# Substitutions in a minibinder against a tetratricopeptide repeat protein

The target is a tetratricopeptide repeat protein from the Bacteroidota/Chlorobiota group.

Target sequence: MKFALLLLTAALLVSSCSEPKADADKMKQALALVDSGSYQEGLSQLEEMAKASPNDQALKVSLIAAHMKYGHFYMFNDTLSPKEKYPNALKHYRAVLKLDPNIQEAKDNAKQIEDIYAMMGRPVPEV

Starting binder sequence: MSEEIKKIREKIKGYSPFQQAFVIDIARSFEPEDVPELIELLGDNFEKLEKIRKKSPFPALALAF

In silico complex, binder last:
């Protein structure tokens, strides 16, 4: 009985020593900002959460989703000049790859932008 | 200019979304009198356009990027 109680207490203490977790409702709010087109504000909130919870996997998924959407905003926005569109789209697709290098969509999108610069005979922007 | 852009969009519907966005950016970077030549250079695939670009003296186009 005393050893069983100590094991239960130790399990609770181990649980209380787990890595910090981001607030799910705050992540949802930040993603709603991104979905409404408030990309910088939504990303700023997610990045602030990442400082407090650097190993939270749900937060990592949220950051990936936000950067993908922001990259698409730049890439497919007909009102922006190429000098604004392509460096900024590439920046955000590369930010996805920094978070998870196995995201195939981000690899493909970044490669296509890099291939555009190669075709034009231009160096790839340093982003 | 919008009528020429409509012609380009119709010709490039088979291109990938990224290639379509790029061709439209090229077309918007051209002087209006050069756009008909671009329309004639567009082919069935993006690779043909890249070969024609290498032959054409559009160095100002590269500066737009």

Every structure here, and every gain, loss or tie, is computed rather than measured.

1. Q: Do F18→T, F22→N and E50→L in the binder compromise recognition of the target? A: Yes, predicted recognition is severely compromised, and the starting design remains the running best. In helix 2, F18 lies against target M75, F76, Y93, N109, Q112 and I113, while F22 covers target I116, M119 and M120. E50, in helix 4, touches target M119. The variant cannot be placed reliably, plausibly because small polar side chains cover this largely hydrophobic surface poorly.

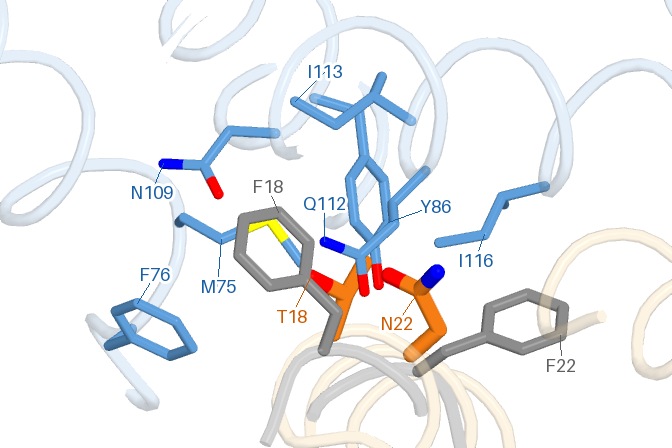
F18→T and F22→N overlaid on the earlier pose near target M75, F76 and I116, with old side chains gray, new ones orange and target residues blue. The close-ups each come from a single predicted structure, whose polar contacts are dashed; some don't hold up in repeat predictions, and the text doesn't count them.

2. Q: Do F18→L, D25→Y and F65→Y help or hurt? A: They hurt predicted binding badly. D25, in helix 2, forms a salt bridge with target K85 and a hydrogen bond to target Y86. The terminal F65 rests on target P82, Y86 and M120. No dependable complex emerges. Losing the aspartate's charge is one possible cause.

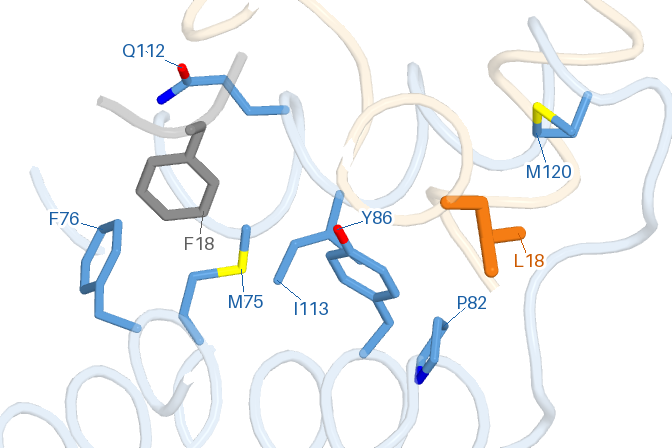
F18→L overlaid on the earlier pose, with target M75, F76, Q112 and I113.

3. Q: Do F18→I, F46→Y and L63→E give this binder better affinity than the running best has? A: Yes, better predicted affinity, and all three carry forward. I18 keeps the phenylalanine's contacts except target Y93, so an aromatic ring seems unnecessary here. Y46 in helix 4 still touches target M119, and E63 in helix 5 retains the backbone hydrogen bond to target K83. These similar contacts do not explain the gain.

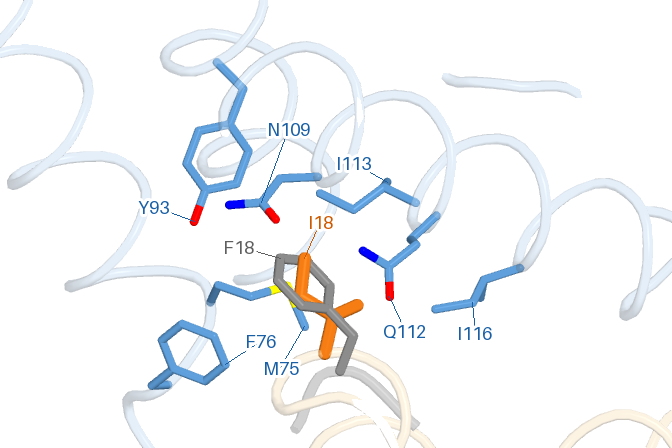
F18→I with target M75, F76, Y93 and I113.

4. Q: Do F22→L, D25→Q and R53→L do anything to binding at all? A: Yes, they greatly weaken predicted binding. R53, in helix 4, hydrogen-bonds to the backbone of target M119, which a leucine side chain cannot do. Glutamine lacks the charge that pairs with target K85, and L22 offers less surface than phenylalanine. Any of these could be why the variant finds no clear placement.

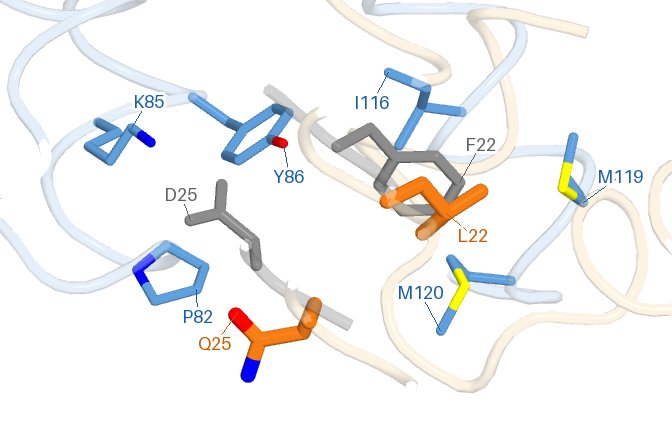
F22→L and D25→Q overlaid on the earlier pose, with target K85, Y86 and I116.

5. Q: Is this binder improved by I18→A, D25→W and R28→E? A: It appears not; predicted binding worsens sharply, leaving the pose uncertain. R28, in helix 2, forms a salt bridge with target D78, which glutamate would probably repel. Alanine also removes most of the packing surface at position 18, and tryptophan cannot supply the charge of D25.

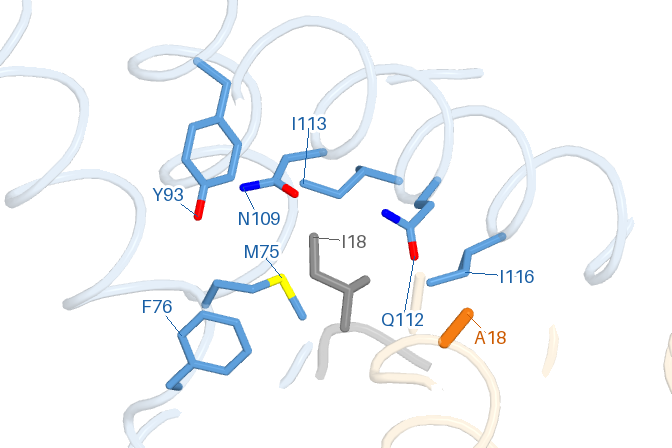
I18→A overlaid on the earlier pose, with target M75, F76 and I113.

6. Q: I need a binder at least as good as the running best. Does the G14→S, F30→M and A64→L variant clear that bar? A: Yes, it is predicted to surpass it, and becomes the running best. A64, in helix 5, only grazes target P82 and K83, whereas L64 makes a backbone-to-backbone hydrogen bond with K83. Loop positions 14 and 30 have no lasting target contact before or after. Helix 5 may sit better, though no single substitution can take the credit.

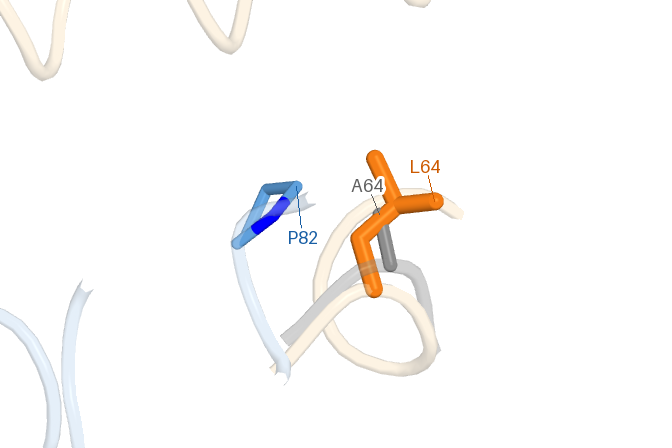
A64→L beside target P82.

7. Q: Do I18→H, A62→G and F65→E compromise recognition of the target? A: Yes, modelled recognition suffers greatly. F65 lies against target P82, Y86, I116, Y117 and M120, and A62 against target M120 and R122. The variant has no trustworthy pose. Glutamate and histidine may be too polar for their sites, and glycine may loosen helix 5.

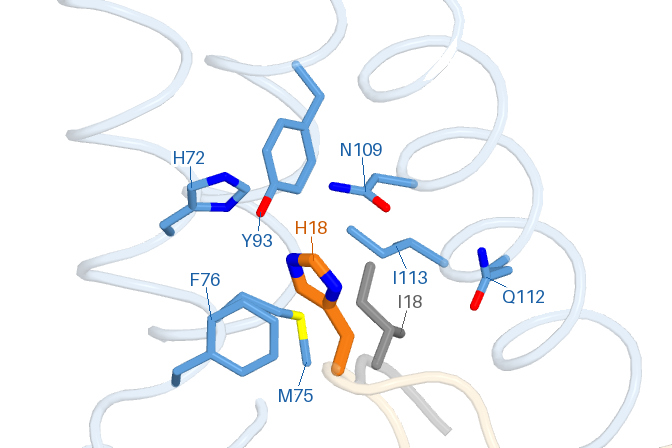
I18→H overlaid on the earlier pose, with target M75, F76 and N109.

8. Q: Do I18→M, D25→Y and F65→M help or hurt? A: They hurt, with a large predicted loss and no reliable complex. Both methionines stay hydrophobic but are more flexible than the residues they replace. Tyrosine again removes the charge facing target K85, so the methionines need not be at fault.

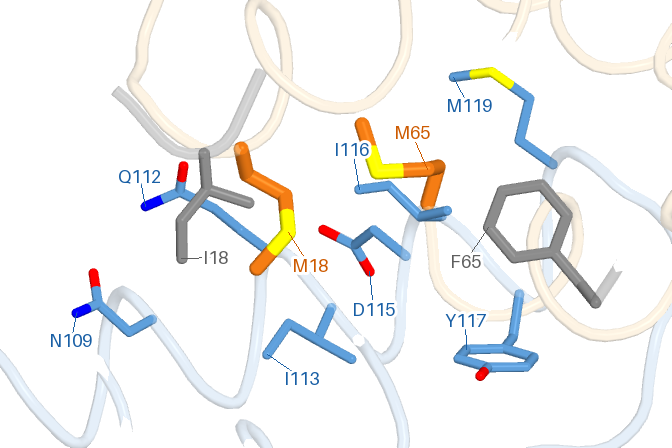
I18→M and F65→M overlaid on the earlier pose, with target I113, I116 and Y117.

9. Q: Do I18→L, E50→K and L64→A give better affinity than the running best has? A: No, predicted affinity is about equal, and the running best stays. L18 keeps the isoleucine's contacts except target F76, and A64 loses the hydrogen bond with target K83. Meanwhile K50 settles against target M119, binder Q19 against target Q112, and binder F22 and D25 against target Y86. These gains may offset the losses. Leucine is thus tolerated at 18, which shifts suspicion in trial 2 toward its companions.

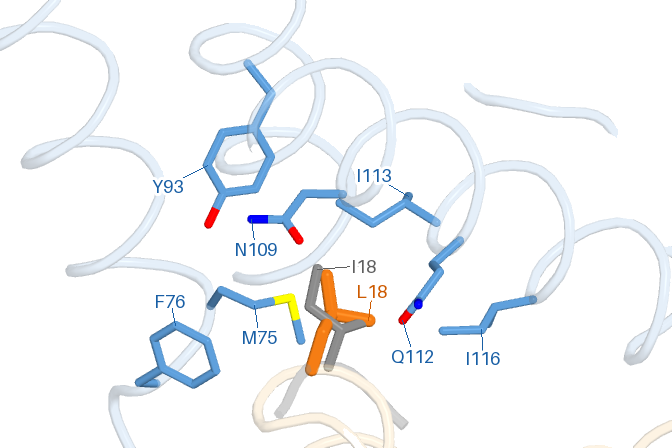
I18→L with target M75, F76, Q112 and I113.

10. Q: Do D25→N, L61→V and E63→Q do anything to binding at all? A: Yes, they weaken computed binding drastically, and no convincing pose remains. L61 and E63 only brush target M120 and K83, respectively, making D25 the main suspect. Asparagine has nearly the same shape as aspartate but is neutral, suggesting that the salt bridge to target K85 matters.

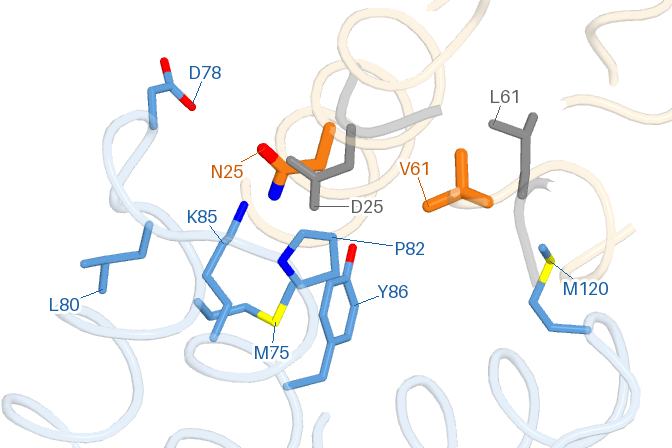
D25→N and L61→V overlaid on the earlier pose, with target K85, Y86 and M120.

11. Q: Is this binder improved by P17→A, F22→Y and D25→T? A: It appears not; predicted binding is far worse. P17, at the start of helix 2, touches target F76, but the variant's contacts cannot be assigned. Threonine removes the charge at 25, and tyrosine may push a hydroxyl into the nonpolar patch of target I116, M119 and M120.

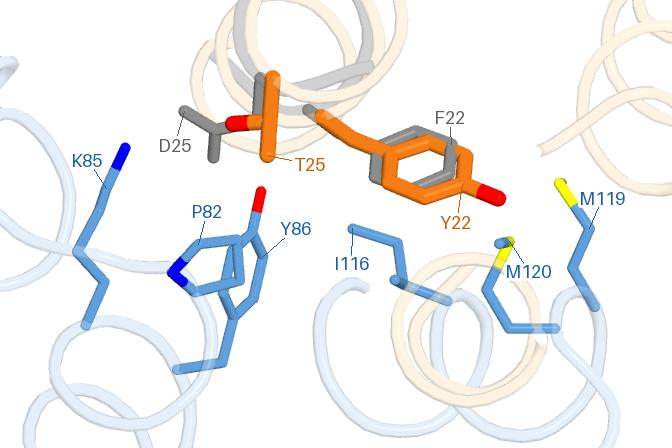
D25→T and F22→Y overlaid on the earlier pose, with target K85, Y86 and M120.

12. Q: I need at least a match for the running best. Does the I18→L, D25→S and L64→P variant clear that bar? A: No, it is predicted to fall far short, with no settled pose. Since L18 is tolerated in trial 9, the others are likelier causes. Serine cannot form the salt bridge, and proline may distort helix 5 where its backbone bonds to target K83.

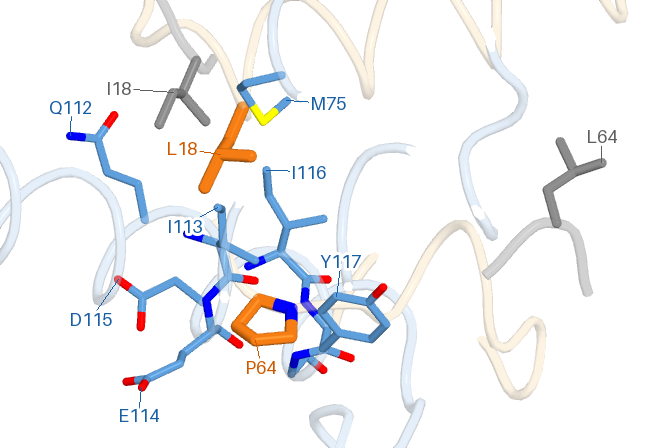
I18→L and L64→P overlaid on the earlier pose, with target M75, I113 and I116.

13. Q: Do F22→L, R28→K and R53→T compromise recognition of the target? A: No, predicted recognition is essentially unaffected, and the running best stays. L22 reaches only target I116. K28 trades the salt bridge with target D78 for a hydrogen bond to its backbone. T53 touches target M119 and M120 without arginine's hydrogen bond. Binder I18 and Y46 also lose target I113 and M119, respectively. The thinner contacts do not explain the tie, but the result points to D25→Q as the likely problem in trial 4.

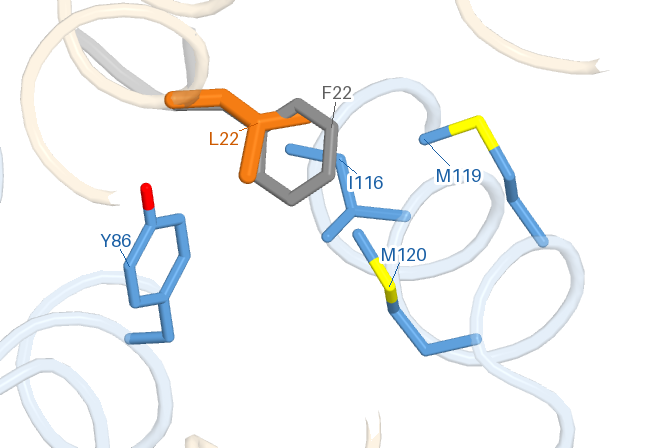
F22→L with target Y86, I116, M119 and M120.

14. Q: Do F22→D, E50→D and E63→P do anything to binding at all? A: Yes, they weaken modelled binding severely, and the placement becomes unreliable. E50 and E63 make only glancing contact, whereas F22 covers target I116, M119 and M120. Burying a carboxylate there is probably costly, and proline may also disrupt helix 5.

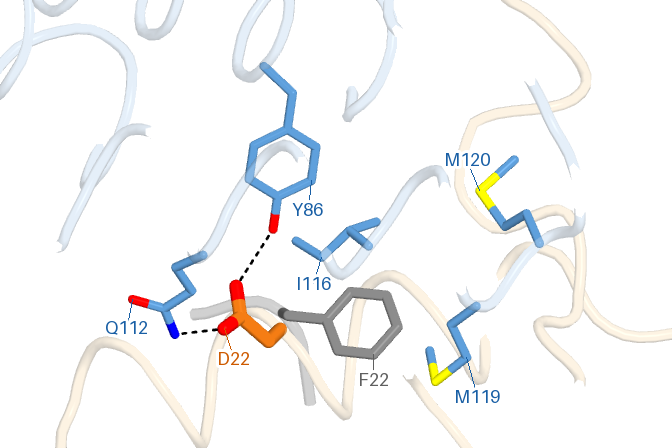
F22→D with target I116, M119 and M120.

15. Q: Is this binder improved by I18→K, Q19→R and R28→A? A: It appears not; predicted binding drops steeply, with no credible pose even though D25 remains. Lysine would bring charge against target M75, F76 and I113, and alanine removes the salt bridge to target D78. Q19 only skims target Q112. The charge at 18 is a plausible cause, though it is not isolated.

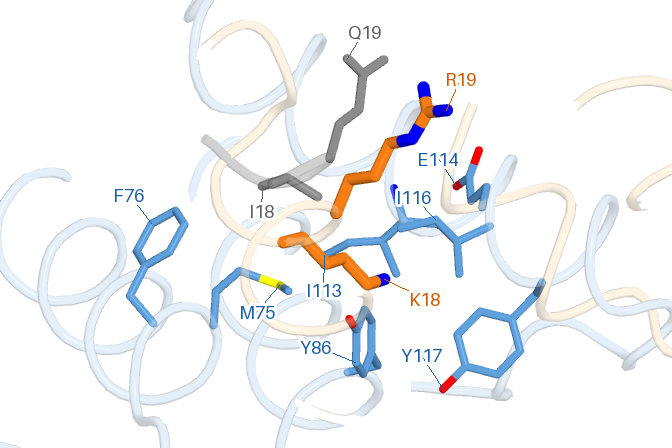
I18→K and Q19→R overlaid on the earlier pose, with target M75, F76 and I113.

16. Q: I need a binder no weaker than the running best, so do S16→T, P17→K and P57→G help or hurt? A: They help predicted binding, and all three carry forward. T16, in the loop before helix 2, keeps serine's hydrogen bond to target Q112 and adds packing against it, plausibly through its extra methyl group. K17 touches target F76 as proline does, and loop position 57 still has no steady contact. Binder F65 gains target R122, while A62 eases away from target M120. The credit belongs to the set.

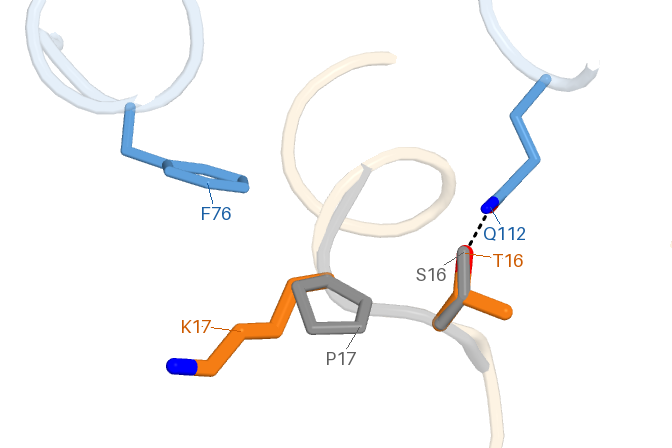
S16→T and P17→K with target F76 and Q112.

17. Q: Is this binder improved by E4→A, E31→S and E50→K? A: It appears not; predicted binding hardly changes, and the running best stays. Position 4 in helix 1 and loop position 31 make no steady target contact in either design. K50 rests on target M119 as glutamate does, suggesting that this contact uses the side chain's carbon stem regardless of charge.

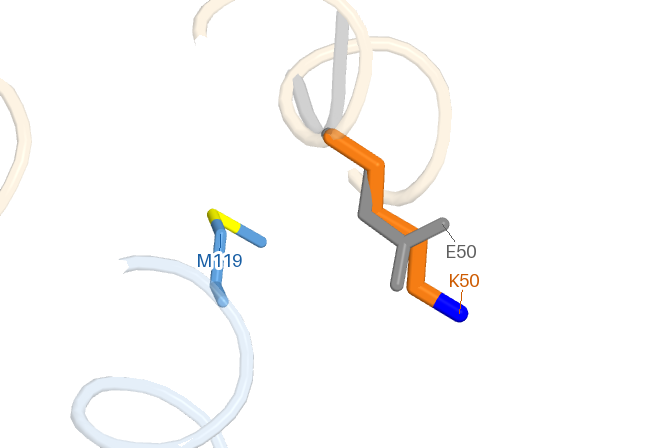
E50→K beside target M119.

18. Q: I need a binder at least as good as the running best. Does the A21→T, A62→R and E63→Q variant clear that bar? A: No, it is predicted to fall short. In helix 2, T21 touches target M75 instead of F76. R62 lies against target M120 and hydrogen-bonds to its backbone, and binder L61 also gains M120. However, Q63 loses the backbone hydrogen bond to target K83, and binder R28, Y46 and F65 lose packing on target D78, M119 and R122, respectively. The bulkier residues may shift the fit.

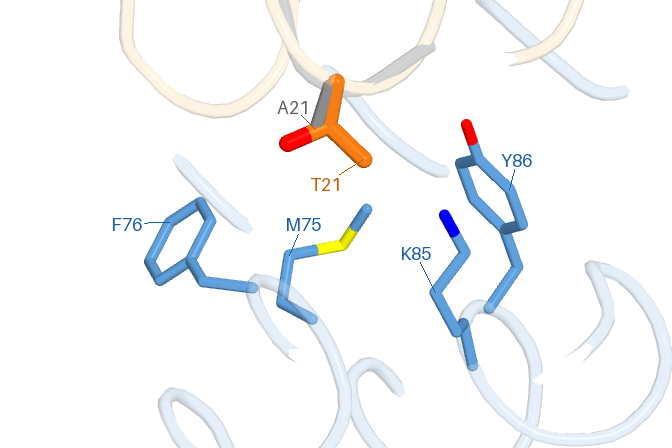
A21→T with target M75, F76, K85 and Y86.

The overall best design comes from trial 16 and combines the substitutions of trials 3, 6 and 16. Its predicted binding is far better than the starting design's, and its interface is modelled with confidence.

Final binder sequence: MSEEIKKIREKIKSYTKIQQAFVIDIARSMEPEDVPELIELLGDNYEKLEKIRKKSGFPALAELF

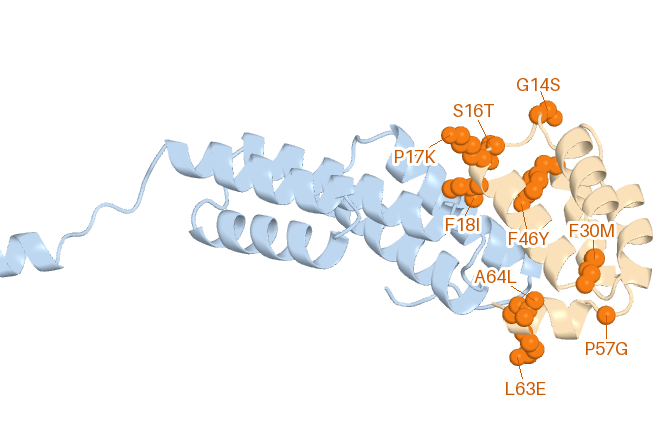
The whole final complex, with the target pale blue, the binder pale orange and side chains that differ from the start as orange spheres.

The predictions favor an interface carried by binder helix 2 and the C-terminal end. Position 18 suits isoleucine, leucine or phenylalanine against the target patch around M75 and I113, and position 22 suits phenylalanine or leucine against target I116. Position 25 appears to need aspartate, facing target K85 and Y86: every variant replacing it fares far worse, although each carries other substitutions too. The best design also keeps F65 among target P82, Y86, I116, Y117 and M120, with backbone hydrogen bonds from positions 63 and 64 to target K83.

Around this core, the favored design has threonine at 16 beside target Q112, a small residue at 21 and a positive side chain at 28 near target D78. Position 50 accepts either charge. The predictions argue against polar or charged residues at 18, 22 and 65, loss of the negative charge at 25, and proline or glycine at 62 to 64, all inferred from substitutions made in groups.